A minibinder for a YgiT-family protein, mutation by mutation

The target was a putative zinc finger/helix-turn-helix protein of the YgiT family, from Desulfuromonadia. Its binding site spanned strands bearing aromatic side chains, a loop with acidic and hydrophobic residues, and one face of a helix.

Target sequence: MNATRHDPRLVCPACANGKLVRETRTARYEYRGEILDYEQSGDWCSSCEEAVLTGDDMAATEELLLDFMRQVEQRQAGELARIRRKLKLTQKQAAALTGGGHNAFSRYERGEARPLPAIMHLFRILDRHPELLDELREGRKAG

Starting 64-residue binder: QEEEEEEEEFKEEYSEVKALLKEVRITLKLQQEFFDIFAQNRNPSSSPYFRNLLKYIEKRKKEQ

Predicted structure:
Amino acid sequence: MNATRHDPRLVCPACANGKLVRETRTARYEYRGEILDYEQSGDWCSSCEEAVLTGDDMAATEELLLDFMRQVEQRQAGELARIRRKLKLTQKQAAALTGGGHNAFSRYERGEARPLPAIMHLFRILDRHPELLDELREGRKAG
Amino acid sequence: QEEEEEEEEFKEEYSEVKALLKEVRITLKLQQEFFDIFAQNRNPSSSPYFRNLLKYIEKRKKEQ
Repeated sequence: MNATRHDPRLVCPACANGKLVRETRTARYEYRGEILDYEQSGDWCSSCEEAVLTGDDMAATEELLLDFMRQVEQRQAGELARIRRKLKLTQKQAAALTGGGHNAFSRYERGEARPLPAIMHLFRILDRHPELLDELREGRKAG
Repeated sequence: QEEEEEEEEFKEEYSEVKALLKEVRITLKLQQEFFDIFAQNRNPSSSPYFRNLLKYIEKRKKEQ
């Protein structure tokens, strides 16, 4: 966009109140509960947190966002495997606790399937409080 | 061989979407939602958003 012209069409399309200003700001992306703060060039709103991105703006950060998402998936797969081993559970036993198919944890830990957020939350709680595993097993037997 | 074919189809479909996106301006929120859909789908051709976008691209190619 030419810097010597003002274009009234540069009003923010999200809030219809702010003006779009060409600059680079920190954007925030959340993926599976993990956050990336990154620098994003674009036409940023003066009034809200929105921006308008061109194809070049998107291309400049595409690999960074894709790499972040892959890193999150790899970390969470490794995290599940670590916690499962700490609890001395086989993959079949872990799947039985979560109601999944008997191959579910093999797939989670190889990155071939993504566990539901509830499964990640449960295992993180058991990581901090492994004694609660006995309660889960007793509930299954009683039920 | 099947995994290699699926990966090649994903790369081709993603490239087509990127080419379309070069011609439009979208909000940061919408771009991030788009990445959520692609990251959650190992096979993007099964995503309703991706399939609709491919149909749009094919329609535009025929009109040219």

The binder's second helix made most of the starting contacts, reaching from target Trp44 and Leu53 to target Tyr31 and Met69. The loop before that helix ran along target residues 50 to 54, and the first helix touched target Glu62. All structures and outcomes here were computed rather than measured, so every statement about binding is a prediction from a modeled interface. Mutations always refer to the binder, and each mutant was built on and compared with the best design so far.

1. Lys22His/Val24Met/Arg25Tyr/Leu28Val changed two residues that only grazed the target, along with Arg25, which formed a salt bridge to target Asp43, and Leu28, which nestled against target Trp44, Ala51 and Leu53. The mutant was predicted to bind worse. No reliable bound arrangement emerged, and the loss of Arg25's charge was only one possible cause.

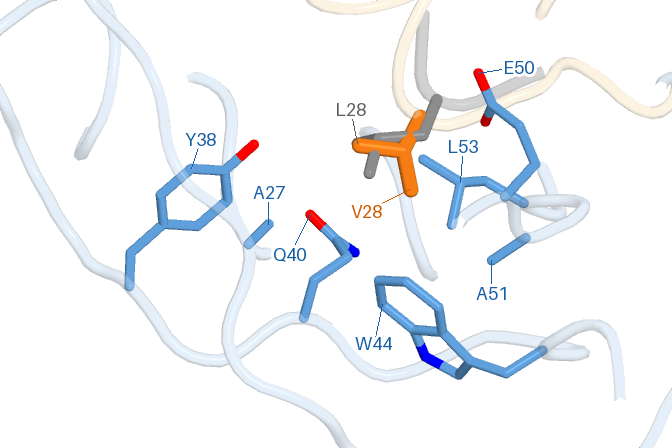
Leu28Val, with the old side chain in gray, the new one in orange, and target residues including Trp44, Ala51 and Leu53 in blue. Dashes in these pictures mark polar contacts in a single prediction; some don't hold up in repeat predictions, and the text doesn't count them.

2. In Lys22Arg/Gln31Ile/Phe35Gln/Ala39Leu, the old lysine had brushed target Gly55, the glutamine had met target Leu53 and Met58, and the alanine target Tyr31 and Arg114. The phenylalanine had sat among target Tyr29, Leu65, Leu66 and Met69. A weaker binder was expected, and it could not be placed with confidence. Putting a polar amide into that greasy patch was a plausible, though unisolated, cause.

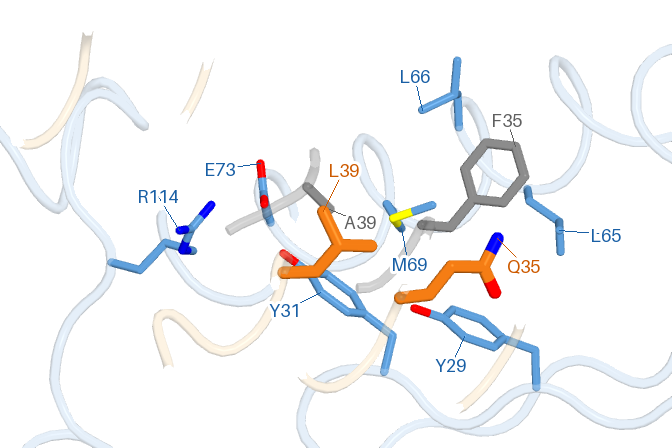
Phe35Gln and Ala39Leu beside target Tyr29, Tyr31, Leu65, Leu66 and Met69.

3. Leu28Ile moved the branch point of the side chain lying against target Trp44, Ala51 and Leu53. Predicted binding was about the same. Isoleucine kept those neighbors and the backbone hydrogen bonds to target Glu50 and Ala51, suggesting that either shape fitted.

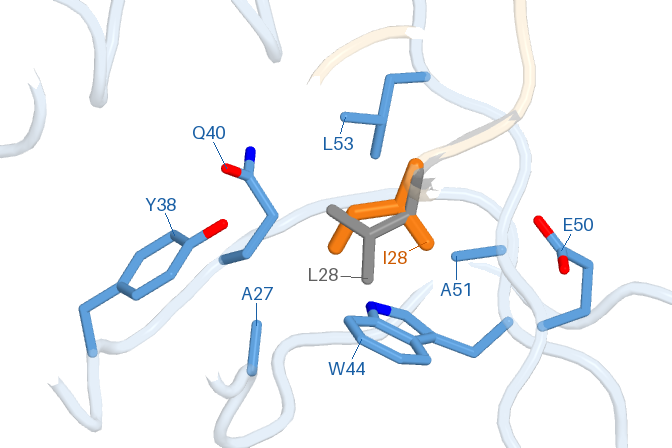
Leu28Ile beside target Trp44, Glu50, Ala51 and Leu53.

4. Val24Ala/Leu28Glu/Asp36Glu/Asn41Gln replaced the same leucine, an aspartate hydrogen-bonded to target Tyr29, and two residues with little or no contact. This version was predicted to bind more weakly, with no dependable structure for the complex. A glutamate at binder position 28 may have been repelled by target Glu49 and Glu50, although it was not tested alone.

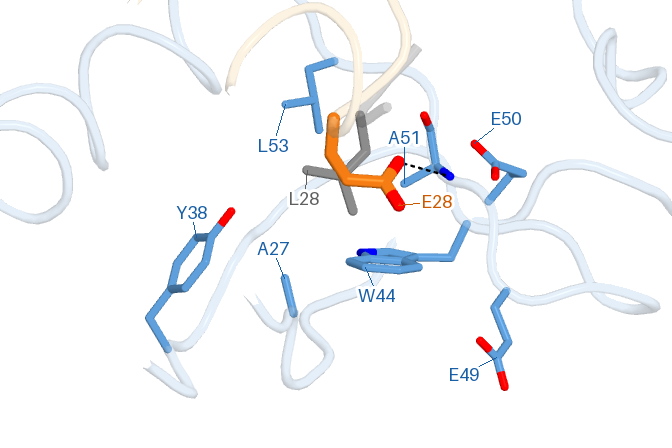
Leu28Glu with target Trp44, Glu49 and Glu50.

5. Ala39Gln enlarged a residue that touched target Tyr31 and hydrogen-bonded through its backbone to target Arg114. The binding prediction hardly moved. Glutamine kept both interactions and also reached target Met69, so there seemed to be room here but little reward for filling it.

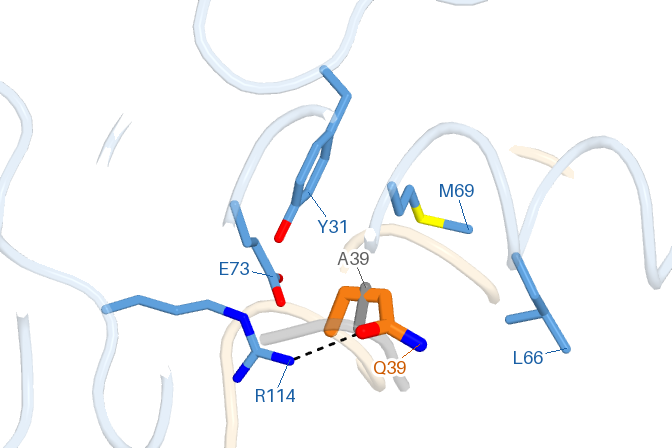
Ala39Gln near target Tyr31, Met69 and Arg114.

6. Leu28Lys put a charged residue where leucine had rested on target Trp44, Ala51 and Leu53. It was expected to bind about as well. Lysine preserved that packing, probably through its hydrocarbon stem, and added contact with target Ala27, a hydrogen bond to the backbone of target Glu49 and a salt bridge to target Glu50. The cost of stripping water from the charge may have offset those gains.

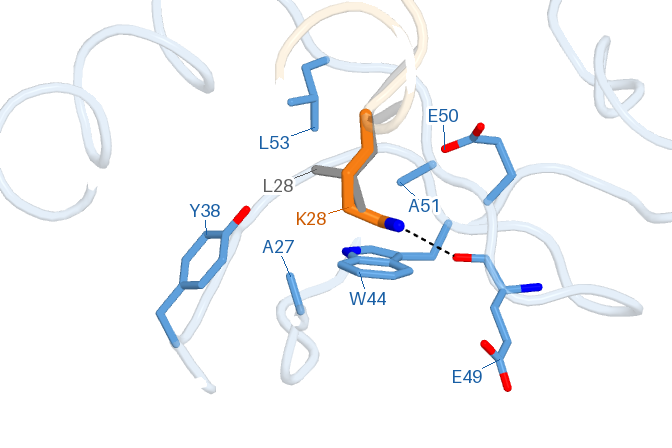
Leu28Lys among target Ala27, Trp44, Glu49 and Glu50.

7. Arg25Ile/Arg42Leu swapped two arginines for hydrophobic residues. The first had paired with target Asp43, while the second only skimmed target Arg114. Worse binding was predicted, and the binder's placement was uncertain. Since isoleucine cannot form a salt bridge, binder position 25 was the likelier cause.

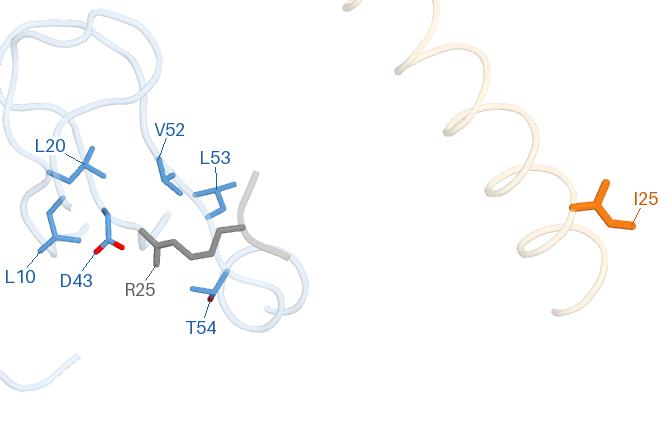
Arg25Ile, overlaid on the earlier design's pose, near target Asp43, Val52 and Thr54.

8. Val24Ala/Gln32Leu trimmed a marginal loop residue and replaced a glutamine that lay against target Tyr29 and hydrogen-bonded to target Tyr38 and the backbone of target Arg28. Predicted binding stayed roughly level. Leucine gave up the hydrogen bonds but still leaned on target Tyr29, suggesting that those bonds were dispensable.

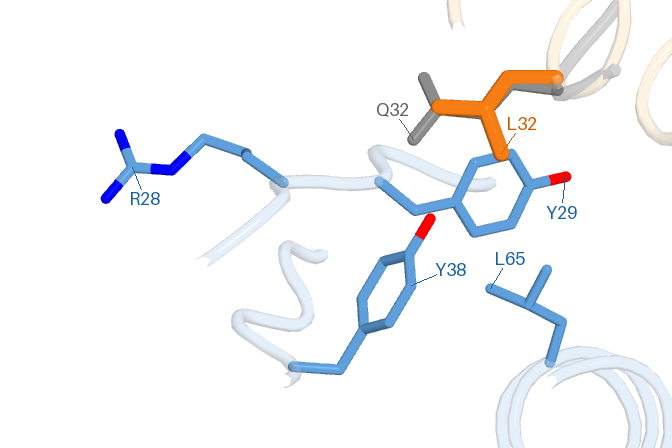
Gln32Leu with target Arg28, Tyr29, Tyr38 and Leu65.

9. Tyr14Phe/Leu21Met/Lys29Arg/Ala39Gln altered a tyrosine hydrogen-bonded to target Glu62, a leucine grazing target Met58, a lysine whose backbone bonded to target Glu50, and the alanine beside target Tyr31. The mutant was predicted to bind much as before. Binder Phe14 had no stable contact, Met21 and Arg29 behaved like their predecessors, and Gln39 reached target Met69 but lost the bond to target Arg114. The tyrosine's hydroxyl appeared not to be essential.

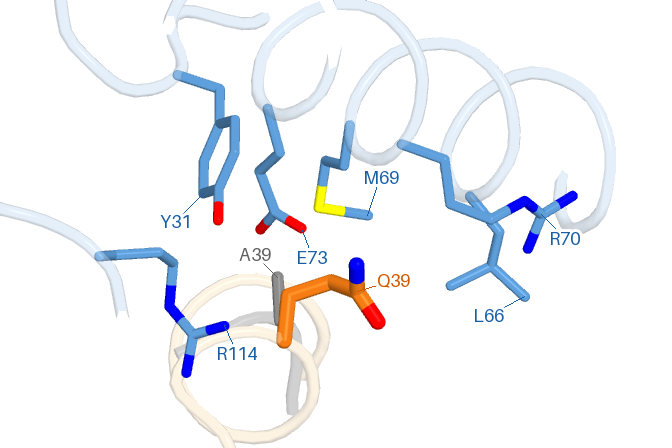
Ala39Gln beside target Tyr31, Met69, Arg70 and Arg114.

10. Gln32Pro/Phe35Leu replaced the glutamine bonded to target Arg28 and Tyr38 and the ring lying on target Leu65, Leu66 and Met69. The result was expected to be a weaker binder, and it yielded no trustworthy complex. Proline may have distorted the binder's helix, the smaller leucine may have underfilled the patch, or both.

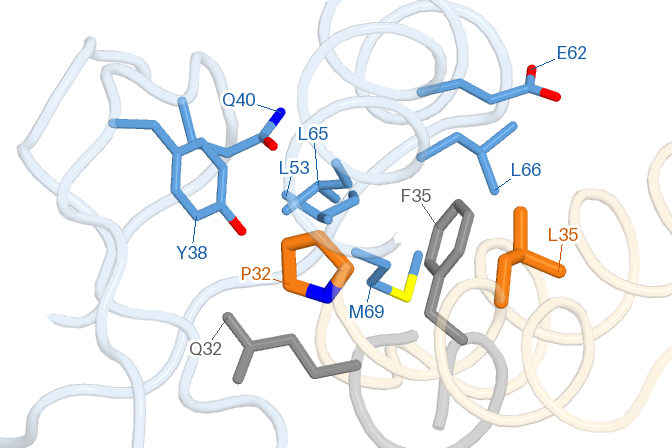
Gln32Pro and Phe35Leu, overlaid on the earlier design's pose, with target Tyr38, Leu65, Leu66 and Met69.

11. Arg25Leu/Ala39Pro changed the partner of target Asp43 and the helical alanine touching target Tyr31 and Arg114. It was predicted to bind worse, leaving the starting design in place. With no clear bound structure to inspect, the missing charge and a proline in the helix were both suspects.

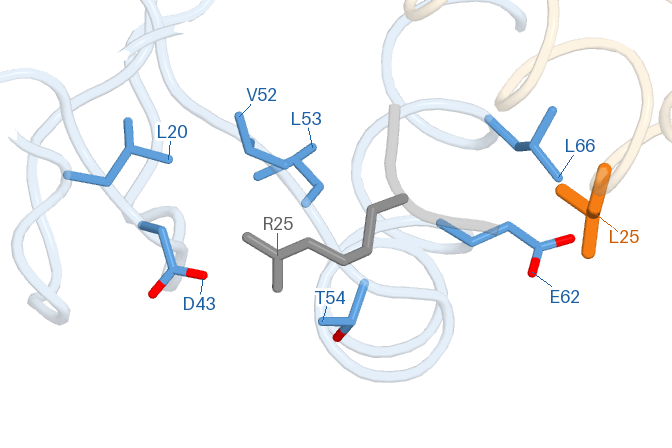
Arg25Leu, overlaid on the earlier design's pose, beside target Asp43, Val52 and Thr54.

12. Lys22Arg/Val24Asn changed two residues at the fringe of the interface, both lightly touching the stretch around target Gly55. This mutant was predicted to bind more tightly, and both mutations were carried forward. Binder Arg22 lay across target Gly55, Met58 and Ala59 and formed a salt bridge to target Glu62, while binder Asn24 stayed peripheral. Arginine's longer reach offered a likely explanation, though the pair was not separated.

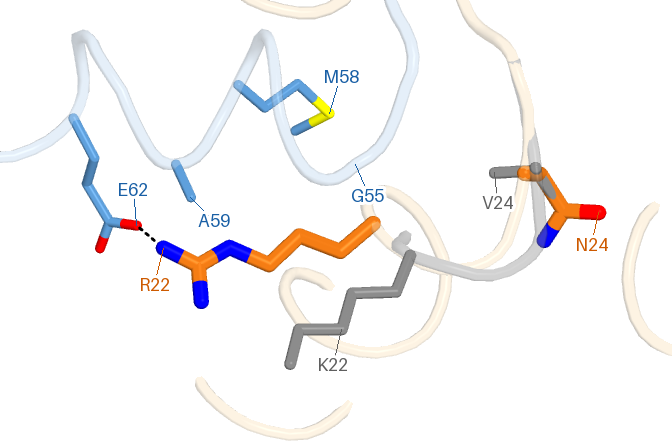
Lys22Arg and Val24Asn with target Gly55, Met58, Ala59 and Glu62.

13. Tyr14Arg replaced a ring that by now only brushed target Glu62 and Leu66. The prediction was for weaker binding. The arginine found no lasting partner, binder Lys18 lost its packing against target Glu62, and binder Arg22 slipped off target Met58 and Ala59. Another positive charge on that face of the helix may have disturbed its neighbors.

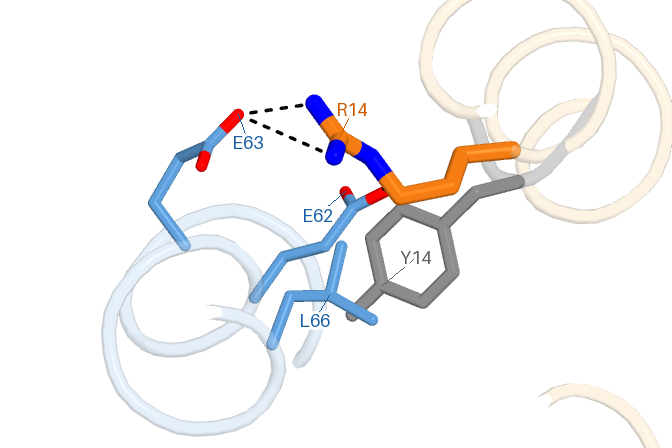
Tyr14Arg, with the old binder overlaid on the new pose, near target Glu62, Glu63 and Leu66.

14. Gln32Leu returned on its own, again replacing the glutamine bonded to target Arg28 and Tyr38. It was predicted to bind far better and was kept. The leucine made only glancing contacts, including target Tyr29 and Leu65, but binder Leu28 gained packing against target Gln40 and Leu53, and binder Gln31 bonded to the backbone of target Met58. The helix may have settled more favorably, though these contacts did not fully explain so large a gain. The contrast with mutant 8 suggested a dependence on binder positions 22 and 24.

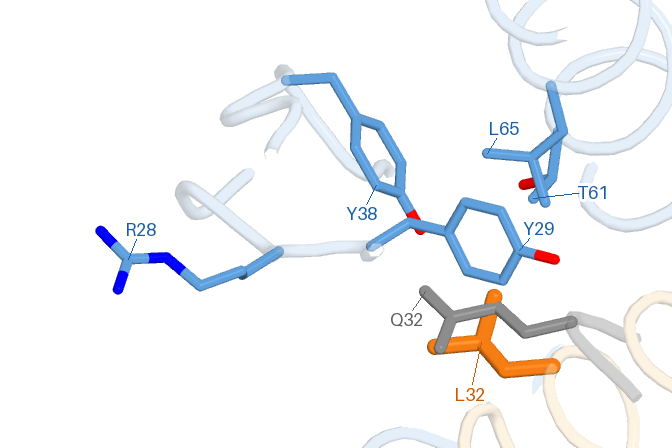
Gln32Leu among target Arg28, Tyr29, Tyr38, Thr61 and Leu65.

15. Arg22Val/Leu28Met/Leu32Met/Asn41Thr replaced the arginine paired with target Glu62, the leucine against target Trp44, and two residues in light contact. A far weaker binder was expected. The binder shifted, and although both methionines found packing partners, the salt bridges to target Glu62 and Asp43 vanished, as did the backbone bond between binder Ile26 and target Leu53. Those losses probably mattered, but no single mutation could be blamed.

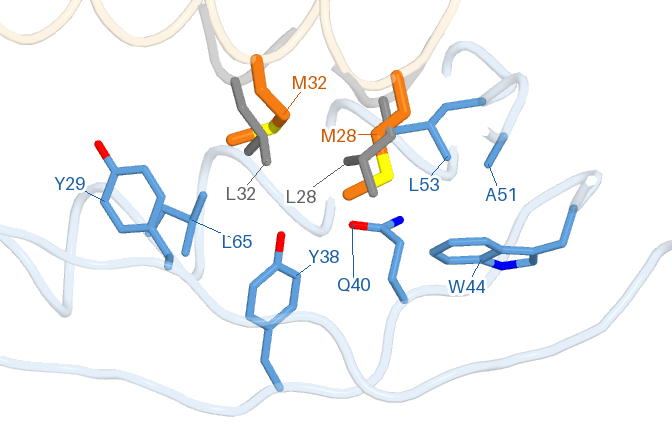
Leu28Met and Leu32Met with target Tyr29, Gln40, Trp44 and Leu53.

16. Asp36Val put a branched hydrophobic residue in place of the carboxylate hydrogen-bonded to target Tyr29. It was predicted to bind far more weakly. Valine touched the tyrosine but could not accept its hydrogen bond, and binder Arg22 and Ile26 lost contact with target Met58. The site seemed to need a polar partner, and valine's poor fit to helices may have added to the cost.

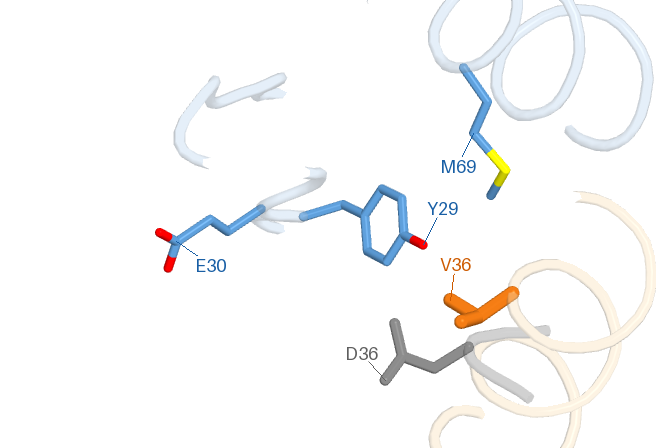
Asp36Val beside target Tyr29, Glu30 and Met69.

17. Arg25Lys/Leu28Lys/Asp36Glu/Phe38Met changed the residues meeting target Asp43, Trp44 and Tyr29, respectively, plus a ring resting on target Leu66 and Met69. The mutant was predicted to bind better, and all four mutations were kept. Binder Lys25 preserved the salt bridge, Lys28 added a bond to the backbone of target Glu49, and Met38 stayed on target Leu66. Binder Glu36 retained the hydrogen bond while packing against target Tyr29, Tyr31 and Met69. The set may have helped by extending contacts without giving up those polar anchors.

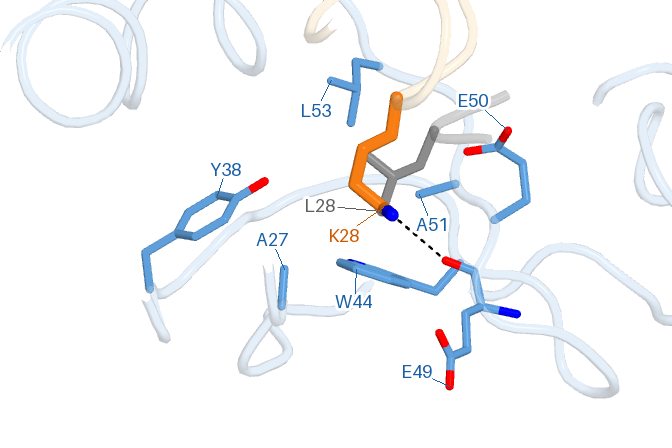
Leu28Lys with target Trp44, Glu49, Glu50 and Leu53.

Mutant 17 was the best design overall and was predicted to bind far better than the start. It carried Lys22Arg/Val24Asn/Arg25Lys/Leu28Lys/Gln32Leu/Asp36Glu/Phe38Met.

Final sequence: QEEEEEEEEFKEEYSEVKALLRENKITKKLQLEFFEIMAQNRNPSSSPYFRNLLKYIEKRKKEQ

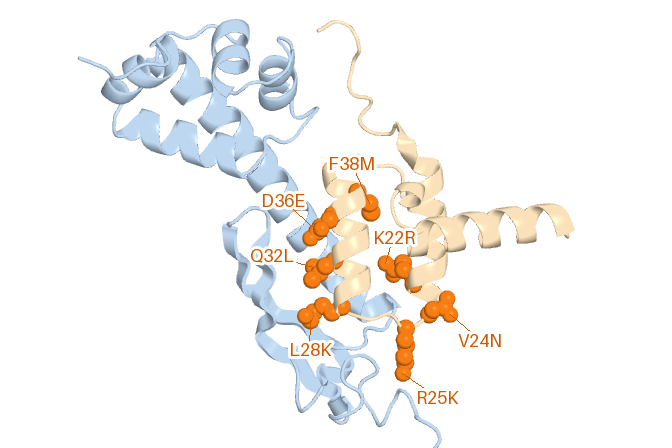
The final complex, with the target in pale blue, the binder in pale orange, and side chains that differ from the start as orange spheres.

For this target, the predictions favored a hydrophobic center flanked by polar anchors. Binder Leu32, Phe34, Phe35 and Met38 covered the patch formed by target Tyr29, Met58, Leu65, Leu66 and Met69, with binder Gln31 hydrogen-bonding alongside. The backbones of binder positions 26, 28 and 29 held the target's loop. Binder position 28 accepted leucine, isoleucine or lysine, each able to lay hydrocarbon against target Trp44.

Around that center, the predictions favored a positive side chain at binder position 25 for target Asp43 and a carboxylate at binder position 36 for target Tyr29. They also favored binder Arg22 together with Asn24, although binder Lys18 held the salt bridge to target Glu62 in the final model. They argued against arginine at binder position 14 and valine at 36. Less certainly, because these came only in combinations, they argued against proline in the binder's second helix, an uncharged residue at 25, an acid at 28, and giving up the aromatic ring at 35.